# Editing a minibinder against a bacterial sterol-binding domain protein

The target is a bacterial sterol-binding domain protein.

Target sequence: MNIPNNISIKELLTEYSPKMAQELLADSGKAAELDGTQFKLVVDVDGDKYSYQVTNGKEFDVQEADLDSAQARVMISKEDLEKMIATSNLDMLLGIQNDLSRAKYEALSRVKGCMVAELENDDGSKFTIRAVLNETEAPTATFKMKTTDSAALVRKETSPVTLFMGGQMKIEGDMAFAMSTQPLFT

Starting minibinder: DYDWFDKLSKDEKREIIKEIFQILREKYGGDNTKEFYESLEKMDDDDLKVMFEFLYDQAKKEGFIDQ

The two are predicted to dock like this:
Amino acid sequence: MNIPNNISIKELLTEYSPKMAQELLADSGKAAELDGTQFKLVVDVDGDKYSYQVTNGKEFDVQEADLDSAQARVMISKEDLEKMIATSNLDMLLGIQNDLSRAKYEALSRVKGCMVAELENDDGSKFTIRAVLNETEAPTATFKMKTTDSAALVRKETSPVTLFMGGQMKIEGDMAFAMSTQPLFT
Amino acid sequence: DYDWFDKLSKDEKREIIKEIFQILREKYGGDNTKEFYESLEKMDDDDLKVMFEFLYDQAKKEGFIDQ
Repeated sequence: MNIPNNISIKELLTEYSPKMAQELLADSGKAAELDGTQFKLVVDVDGDKYSYQVTNGKEFDVQEADLDSAQARVMISKEDLEKMIATSNLDMLLGIQNDLSRAKYEALSRVKGCMVAELENDDGSKFTIRAVLNETEAPTATFKMKTTDSAALVRKETSPVTLFMGGQMKIEGDMAFAMSTQPLFT
Repeated sequence: DYDWFDKLSKDEKREIIKEIFQILREKYGGDNTKEFYESLEKMDDDDLKVMFEFLYDQAKKEGFIDQ
């Protein structure tokens, strides 16, 4: 499914994203291995909250509401998200829900801290995405890379170590925490 | 696995990690060595283990380490 460039944030987060995630999970064949799991994600757009609960890999509950707790809270500005929609640069924002698996669920359960992605566009503007993992704001690491490199990372066309060792990704903050997040992208 | 690593001093752990980093850097060519080495000095034993496993597993995947 392709995401149109002229939809609203509400349409993206309540209609297109959950449908895309469901289709990708079904096509992957990994829904059955998620029996006994519950993914809890919140996307926060300048304070407007959208929650996703995926139970047993089968029941997608999407609401315009917060959750008491979440494995990931992904924060982004309205301005950045609107530009991401307009330019088809949504890979990093949607990466967790679009790649559900038992391995991803277990990897996410082991990581506590705050990841900040600073993605640089060709025009010199930047996208900033913050992800607070398991309600834990520290340690913190900032990953700086080109938006195109971040898309390749989410699509598994490259790896975090490849980008880091090659200098395309720069890390500020807690380096060991940053490295511990690698299973989320593999 | 890698229980032997847990028995090393922090200095020994850092030196092994630096060696693996330099092996990988020869392929990728980046210039972040100073920043990386400085961060190693601040890591506790658990962080050093995570860094070691990450780099060692990558070096095995790349064919620089046979086991």

All the structures and binding effects described here are computed predictions, and none has been measured.

## 1. Glutamine 58 to tryptophan

Gln58, in the binder's fourth helix, rests against the target's Val161. If the starting design acquires glutamine 58 to tryptophan, which way would binding move?

Prediction: Probably nowhere. Tryptophan touches the same valine and finds no other partner, so its large ring seems to add little. The starting sequence remains the working design.

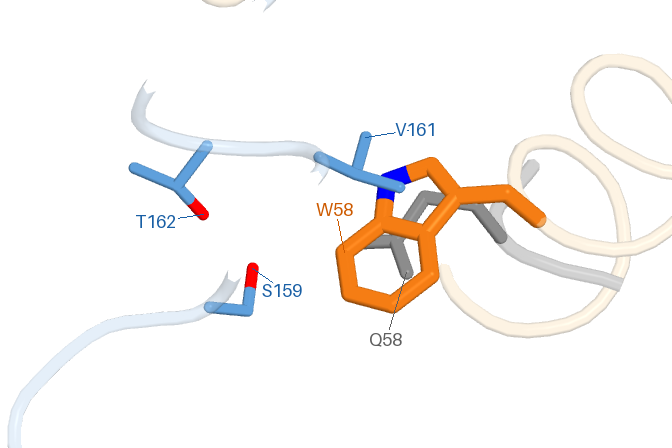
Glutamine 58 to tryptophan near the target's Ser159, Val161 and Thr162, with the old side chain in gray, the new one in orange and target residues in blue. Only one of the repeated predictions is pictured each time, with dashes for its possible hydrogen bonds; the description keeps to bonds found in a majority of the models.

## 2. Leucine 24 to tryptophan

In the binder's second helix, Leu24 lies against the target's Met165. Should leucine 24 to tryptophan be a priority when choosing binders to make?

Prediction: There is no particular reason, as modelled binding is about the same. Trp24 keeps Met165 and also reaches Val161. However, the binder's Tyr28 loses the target's Thr162, and its Asn32 loses a hydrogen bond to the backbone of the target's Phe164. Gains and losses may cancel, and leucine stays.

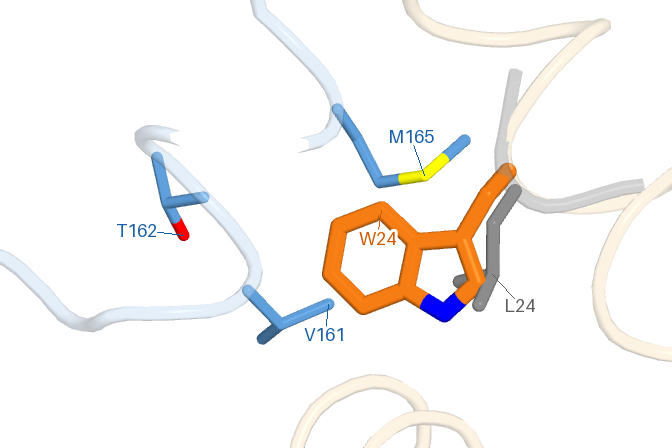
Leucine 24 to tryptophan, with the target's Val161, Thr162 and Met165.

## 3. Leucine 24 to arginine

The binder's Leu24 offers a nonpolar surface to the target's Met165. Can you order leucine 24 to arginine without worrying about losing binding?

Prediction: No, binding likely drops. The variant has no reliably modelled position on the target, so its contacts cannot be read. A charged group plausibly suits this greasy spot less well than leucine or tryptophan does. The edit is dropped.

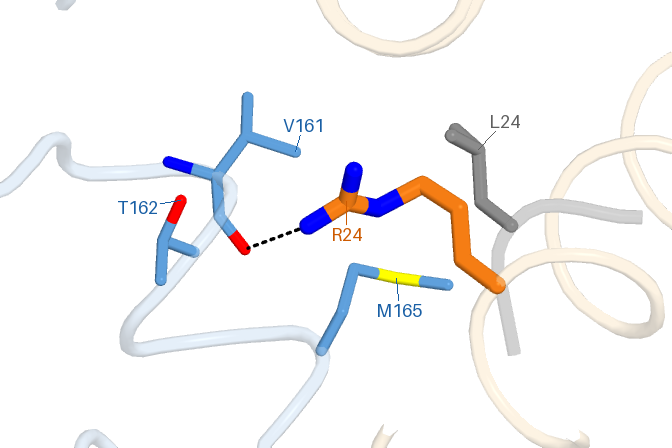
Leucine 24 to arginine, near the target's Val161, Thr162 and Met165.

## 4. Phenylalanine 36 to leucine

Phe36, in the binder's third helix, packs against the target's Phe164. Is phenylalanine 36 to leucine deleterious to binding?

Prediction: No, it is expected to be advantageous, and it enters the working design. Leu36 only grazes the target's Met175, and the binder's Met43 loses contact with that residue. But the binder's Asn32 gains hydrogen bonds to the target's Lys170 and to the backbone of Met169. Removing the ring may let the loop carrying Asn32 settle more favorably against the target.

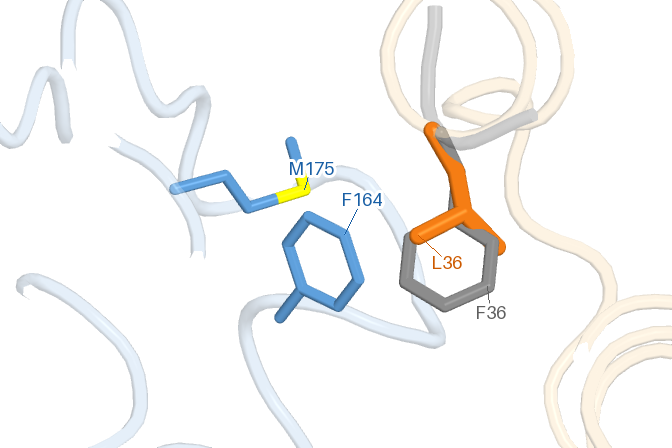
Phenylalanine 36 to leucine, with the target's Phe164 and Met175.

## 5. Phenylalanine 21 to tyrosine

Phe21, in the binder's second helix, leans on the target's Met165. True or false: the phenylalanine 21 to tyrosine variant would outperform the working design.

Prediction: True, it should bind better, and the edit is kept. Tyr21 holds on to Met165 and also touches the target's Phe164. Tyrosine preserves the aromatic ring and extends it with a hydroxyl, and that extra reach may be what helps. No new hydrogen bond to the target appears.

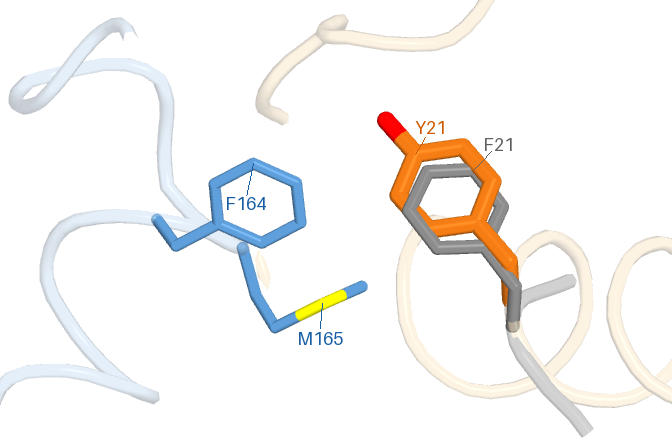
Phenylalanine 21 to tyrosine, beside the target's Phe164 and Met165.

## 6. Asparagine 32 to arginine and valine 50 to isoleucine

The binder's loop residue Asn32 packs on the target's Phe164 and hydrogen-bonds to Lys170 and the backbones of Phe164 and Met169. Val50, in the binder's fourth helix, touches the target's Ala176 and Ser180. Is a colleague right that asparagine 32 to arginine plus valine 50 to isoleucine weakens binding?

Prediction: Yes, the pair is expected to bind more poorly, and neither edit is kept. Arg32 retains the backbone bonds but loses Lys170, while Ile50 adds the target's Met179. The binder's Tyr21, Leu24 and Leu36 lose Phe164, Met165 and Met175, respectively. Arginine's positive charge may sit badly near a lysine, though this variant cannot separate the two edits.

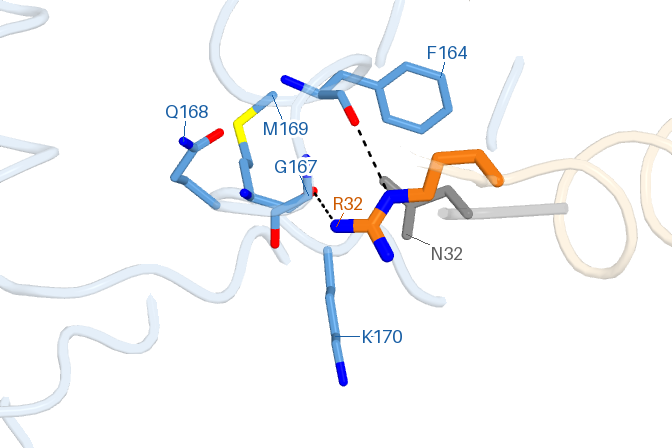
Asparagine 32 to arginine, with the target's Phe164, Gly167, Gln168, Met169 and Lys170.

## 7. Arginine 25 to glutamine and tyrosine 28 to leucine

In the binder's second helix, Arg25 just brushes the target's Met165, while Tyr28 covers both Thr162 and Met165. With arginine 25 to glutamine and tyrosine 28 to leucine together, which way would binding move?

Prediction: Most likely far downward, so both edits are discarded. Gln25 still brushes Met165, but Leu28 keeps only Met165 and gives up Thr162. The binder's Tyr21 also loses the target's Phe164, and its Met51 loses Ala176. Losing the broad tyrosine ring is a plausible cause, although the glutamine may contribute.

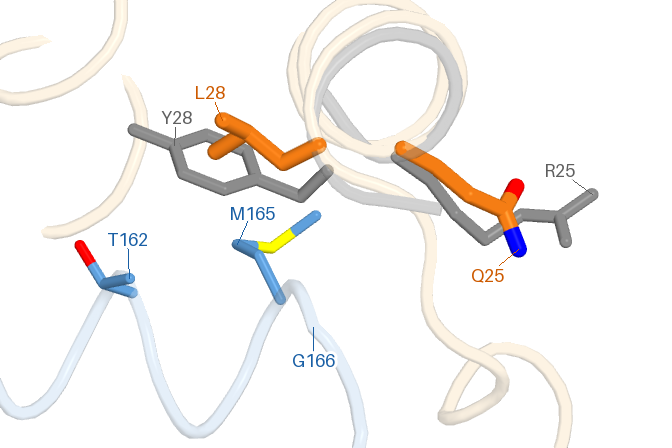
Tyrosine 28 to leucine and arginine 25 to glutamine, near the target's Thr162, Met165 and Gly166.

## 8. Arginine 25 to lysine

The binder's Arg25 makes only glancing contact with the target's Met165. Should arginine 25 to lysine be a priority?

Prediction: Yes, computed binding rises, and the edit joins the working design. Lysine keeps the positive charge on a slimmer side chain and touches Met165 just as lightly. The contacts do not explain the gain.

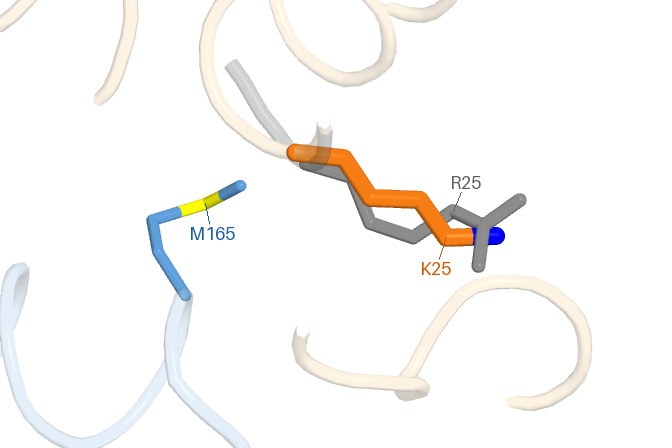
Arginine 25 to lysine, near the target's Met165.

## 9. Glutamine 58 to leucine

The binder's polar Gln58 still rests on the target's nonpolar Val161. Can you order glutamine 58 to leucine without worrying about losing binding?

Prediction: No, binding is expected to fall, so glutamine stays. Leu58 touches the same valine, and the contacts offer no clear reason for the drop. Together with the neutral tryptophan result, this suggests that extra hydrophobicity is not what the position needs.

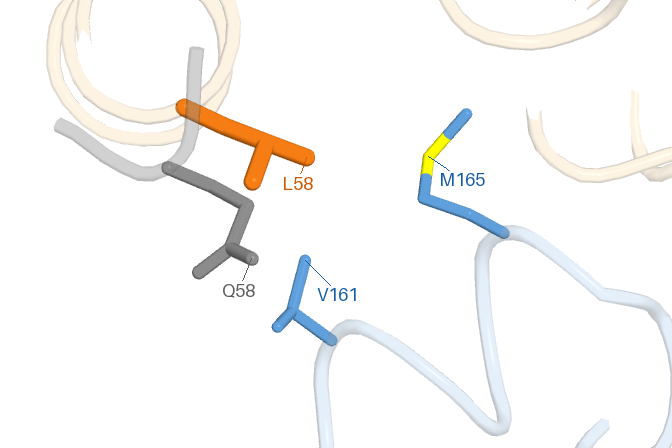
Glutamine 58 to leucine, with the target's Val161 and Met165.

## 10. Phenylalanine 54 to leucine

Phe54, in the binder's fourth helix, nestles among the target's Pro160, Val161, Phe164, Met179 and Gln182. Is phenylalanine 54 to leucine deleterious?

Prediction: Yes, it is modelled as deleterious and is not kept. Leu54 loses Pro160 and Phe164, and the binder's Val50 loses the target's Ala176. The binder's Asp47 is no longer close to the like-charged Asp174 of the target, but any relief is evidently insufficient. Leucine is probably too small to fill the space the ring occupies.

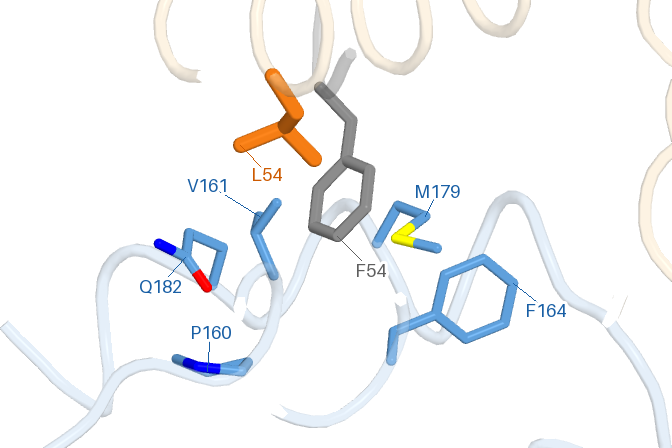
Phenylalanine 54 to leucine, among the target's Pro160, Val161, Phe164, Met179 and Gln182.

## 11. Phenylalanine 54 to methionine

The ring of the binder's Phe54 spans the target from Pro160 and Phe164 across to Met179 and Gln182. True or false: the phenylalanine 54 to methionine variant would outperform the working design.

Prediction: False, it is expected to underperform, and phenylalanine stays. Met54 holds only Met179 and Gln182, and the binder's Asp47 and Val50 lose the same neighbors as with leucine. A flexible nonpolar chain seems a poor substitute for a broad, flat ring here.

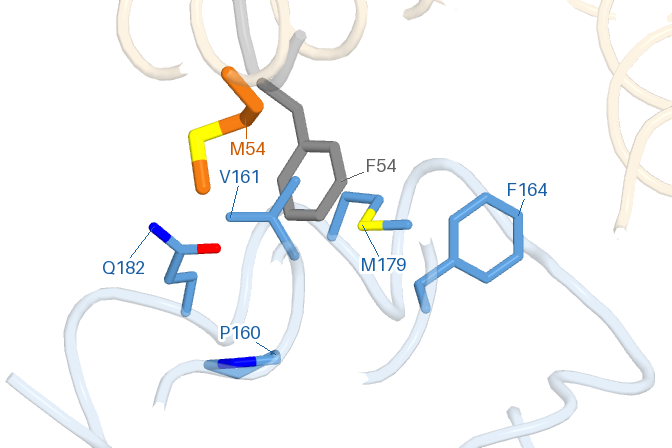
Phenylalanine 54 to methionine, with the target's Pro160, Val161, Phe164, Met179 and Gln182.

## 12. Leucine 24 to lysine and phenylalanine 54 to histidine

The binder's Leu24 touches the target's Met165, and its Phe54 sits in the patch around Val161, Phe164 and Met179. A colleague thinks leucine 24 to lysine plus phenylalanine 54 to histidine would weaken binding. Is that true?

Prediction: Yes, modelled binding is far worse, and both edits are dropped. Lys24 still touches Met165, but His54 keeps only Met179 of its old partners and meets Ser180 and Pro183 instead. The binder's Tyr28 gains the target's Gly166, while its Gly30 loses a backbone hydrogen bond to Met165, its Leu36 loses Met175 and its Val50 loses Ala176. Both edits bring polar groups to largely nonpolar sites, so either or both could be responsible.

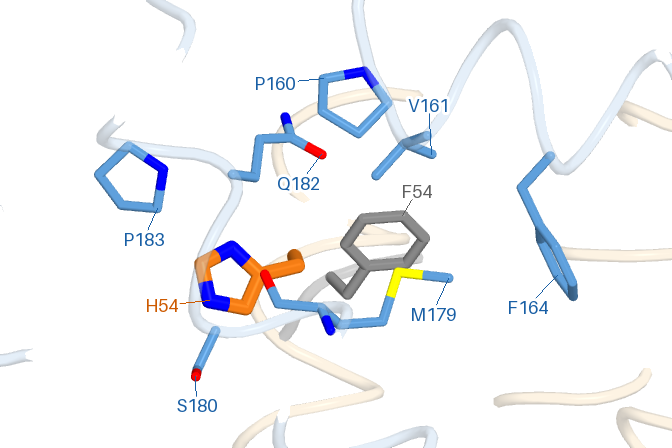
Phenylalanine 54 to histidine, with the target's Pro160, Val161, Phe164, Met179, Ser180, Gln182 and Pro183.

## 13. Aspartate 3 to proline and glutamine 58 to lysine

Asp3, in the binder's first helix, has no lasting contact with the target, while its Gln58 touches the target's Val161. If the working design acquires aspartate 3 to proline and glutamine 58 to lysine, where would binding go?

Prediction: Upward, most likely, and both edits are carried forward. Lys58 keeps Val161 and adds a hydrogen bond to the target's Thr162, which neither tryptophan nor leucine makes. Its long carbon chain and polar tip may suit this pair of neighbors. Pro3 makes no steady target contact but could steady the start of its helix, so neither edit can take sole credit.

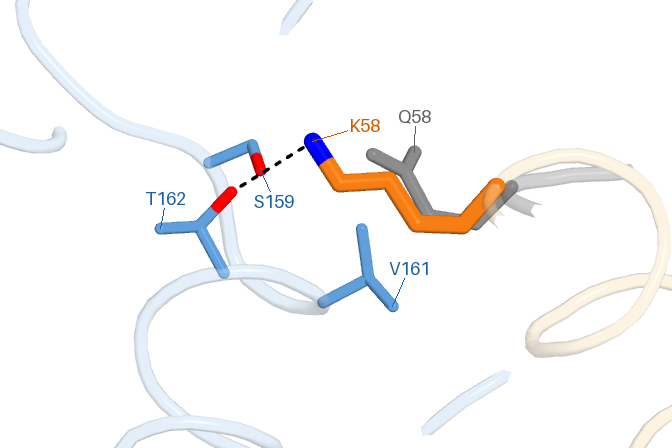
Glutamine 58 to lysine, near the target's Ser159, Val161 and Thr162.

## 14. Isoleucine 16 to valine and valine 50 to isoleucine

Ile16, in the binder's second helix, does not steadily touch the target. The binder's Val50 now meets the target's Ala176, Met179 and Ser180. Should isoleucine 16 to valine with valine 50 to isoleucine be a priority?

Prediction: Not particularly, since computed binding hardly changes. Val16 makes no lasting contact either, and Ile50 has the same partners as valine. These conservative edits seem to leave the interface much as it is, and neither is kept.

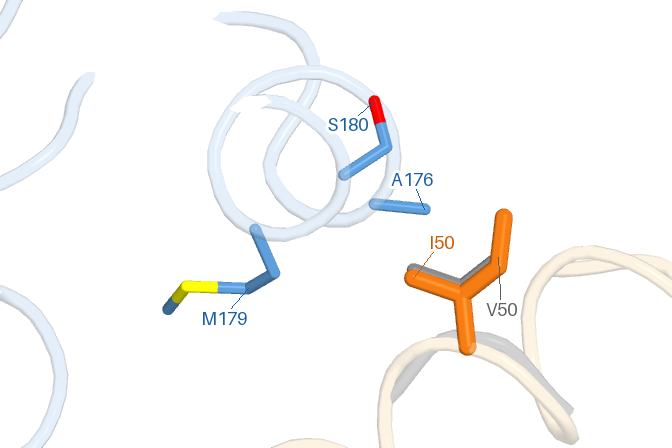
Valine 50 to isoleucine, with the target's Ala176, Met179 and Ser180.

## 15. Isoleucine 23 to lysine

Ile23 sits in the binder's second helix without a steady target partner. Can you order isoleucine 23 to lysine without worrying about losing binding?

Prediction: Yes, binding should hold steady. Lys23 also stays clear of the target, which probably explains why a charge is tolerated here while arginine next door at position 24 is not. The working design is unchanged.

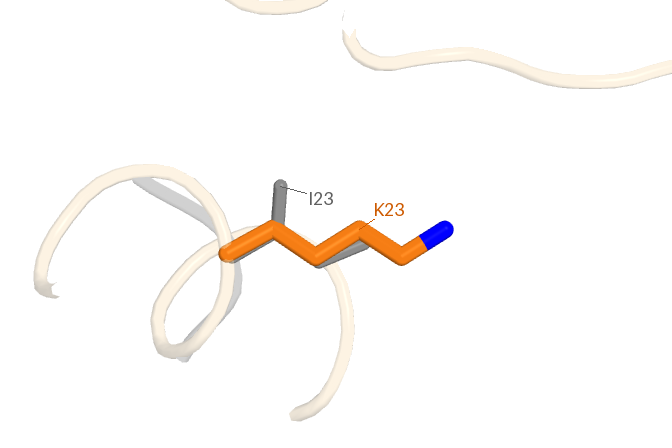
Isoleucine 23 to lysine, with no target residue close enough to be drawn.

## 16. Glutamate 26 to alanine

Glu26, also in the binder's second helix, makes no persistent contact with the target. Is glutamate 26 to alanine deleterious?

Prediction: No, it is modelled as neutral. Alanine makes no contact either, and it is comfortable in helices, so removing the charge probably disturbs little. Glutamate stays.

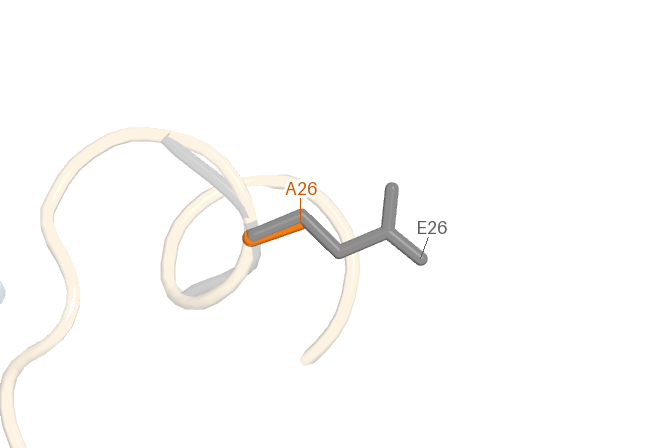
Glutamate 26 to alanine, with no target residue near enough to show.

## 17. Valine 50 to isoleucine

The binder's Val50 lies against the target's Ala176, Met179 and Ser180. True or false: valine 50 to isoleucine on its own would outperform the working design.

Prediction: False, the two should roughly tie, and valine stays. Isoleucine's extra carbon finds no new partner. This points to Arg32 as the likelier cause of the drop in variant 6, although the working design has changed since then.

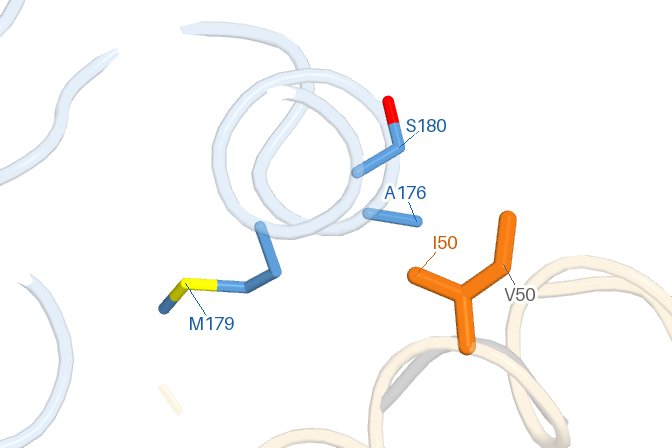
Valine 50 to isoleucine alone, against the target's Ala176, Met179 and Ser180.

## What this target wants from a binder

The best design overall is variant 13, which has a confidently modelled interface and is predicted to bind far better than the start. It carries aspartate 3 to proline, phenylalanine 21 to tyrosine, arginine 25 to lysine, phenylalanine 36 to leucine and glutamine 58 to lysine.

Final sequence: DYPWFDKLSKDEKREIIKEIYQILKEKYGGDNTKELYESLEKMDDDDLKVMFEFLYDKAKKEGFIDQ

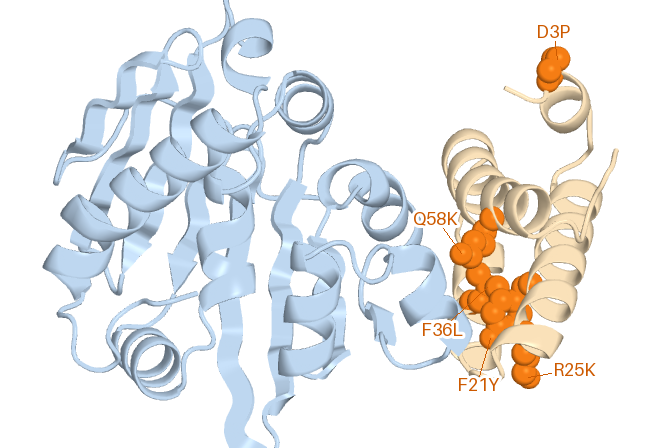
The final complex, with the target in pale blue, the binder in pale orange and the side chains that differ from the start as orange spheres.

The predictions favor nonpolar cover over the target's helical patch of Val161, Phe164, Met165, Met175 and Met179. Binder position 54 does best with phenylalanine's broad ring. Around Met165, the favored binder residues are tyrosine at 21, a nonpolar side chain at 24 and probably tyrosine at 28. Valine or isoleucine serves at 50, while leucine beats phenylalanine at 36. The binder's Ser39, Met43 and Met51 also cover Met175, and its Asp47 remains near the target's Asp174, but none of these was varied.

Around that patch, the models favor well-placed hydrogen bonds. The binder's Asn32 links to the target's Lys170 and nearby backbone, supported by the backbones of binder residues Gly30 and Asp31. Lysine at 58 reaches the target's Thr162, though it was tested only alongside Pro3. Lysine is also preferred to arginine at 25, for reasons the contacts leave open.

The predictions argue against a charge at binder position 24, smaller or more polar residues at 54, leucine at 58 and probably arginine at 32. Added bulk at 24, 50 or 58 brings no predicted gain, and neither do the edits tried away from the interface at 16, 23 and 26.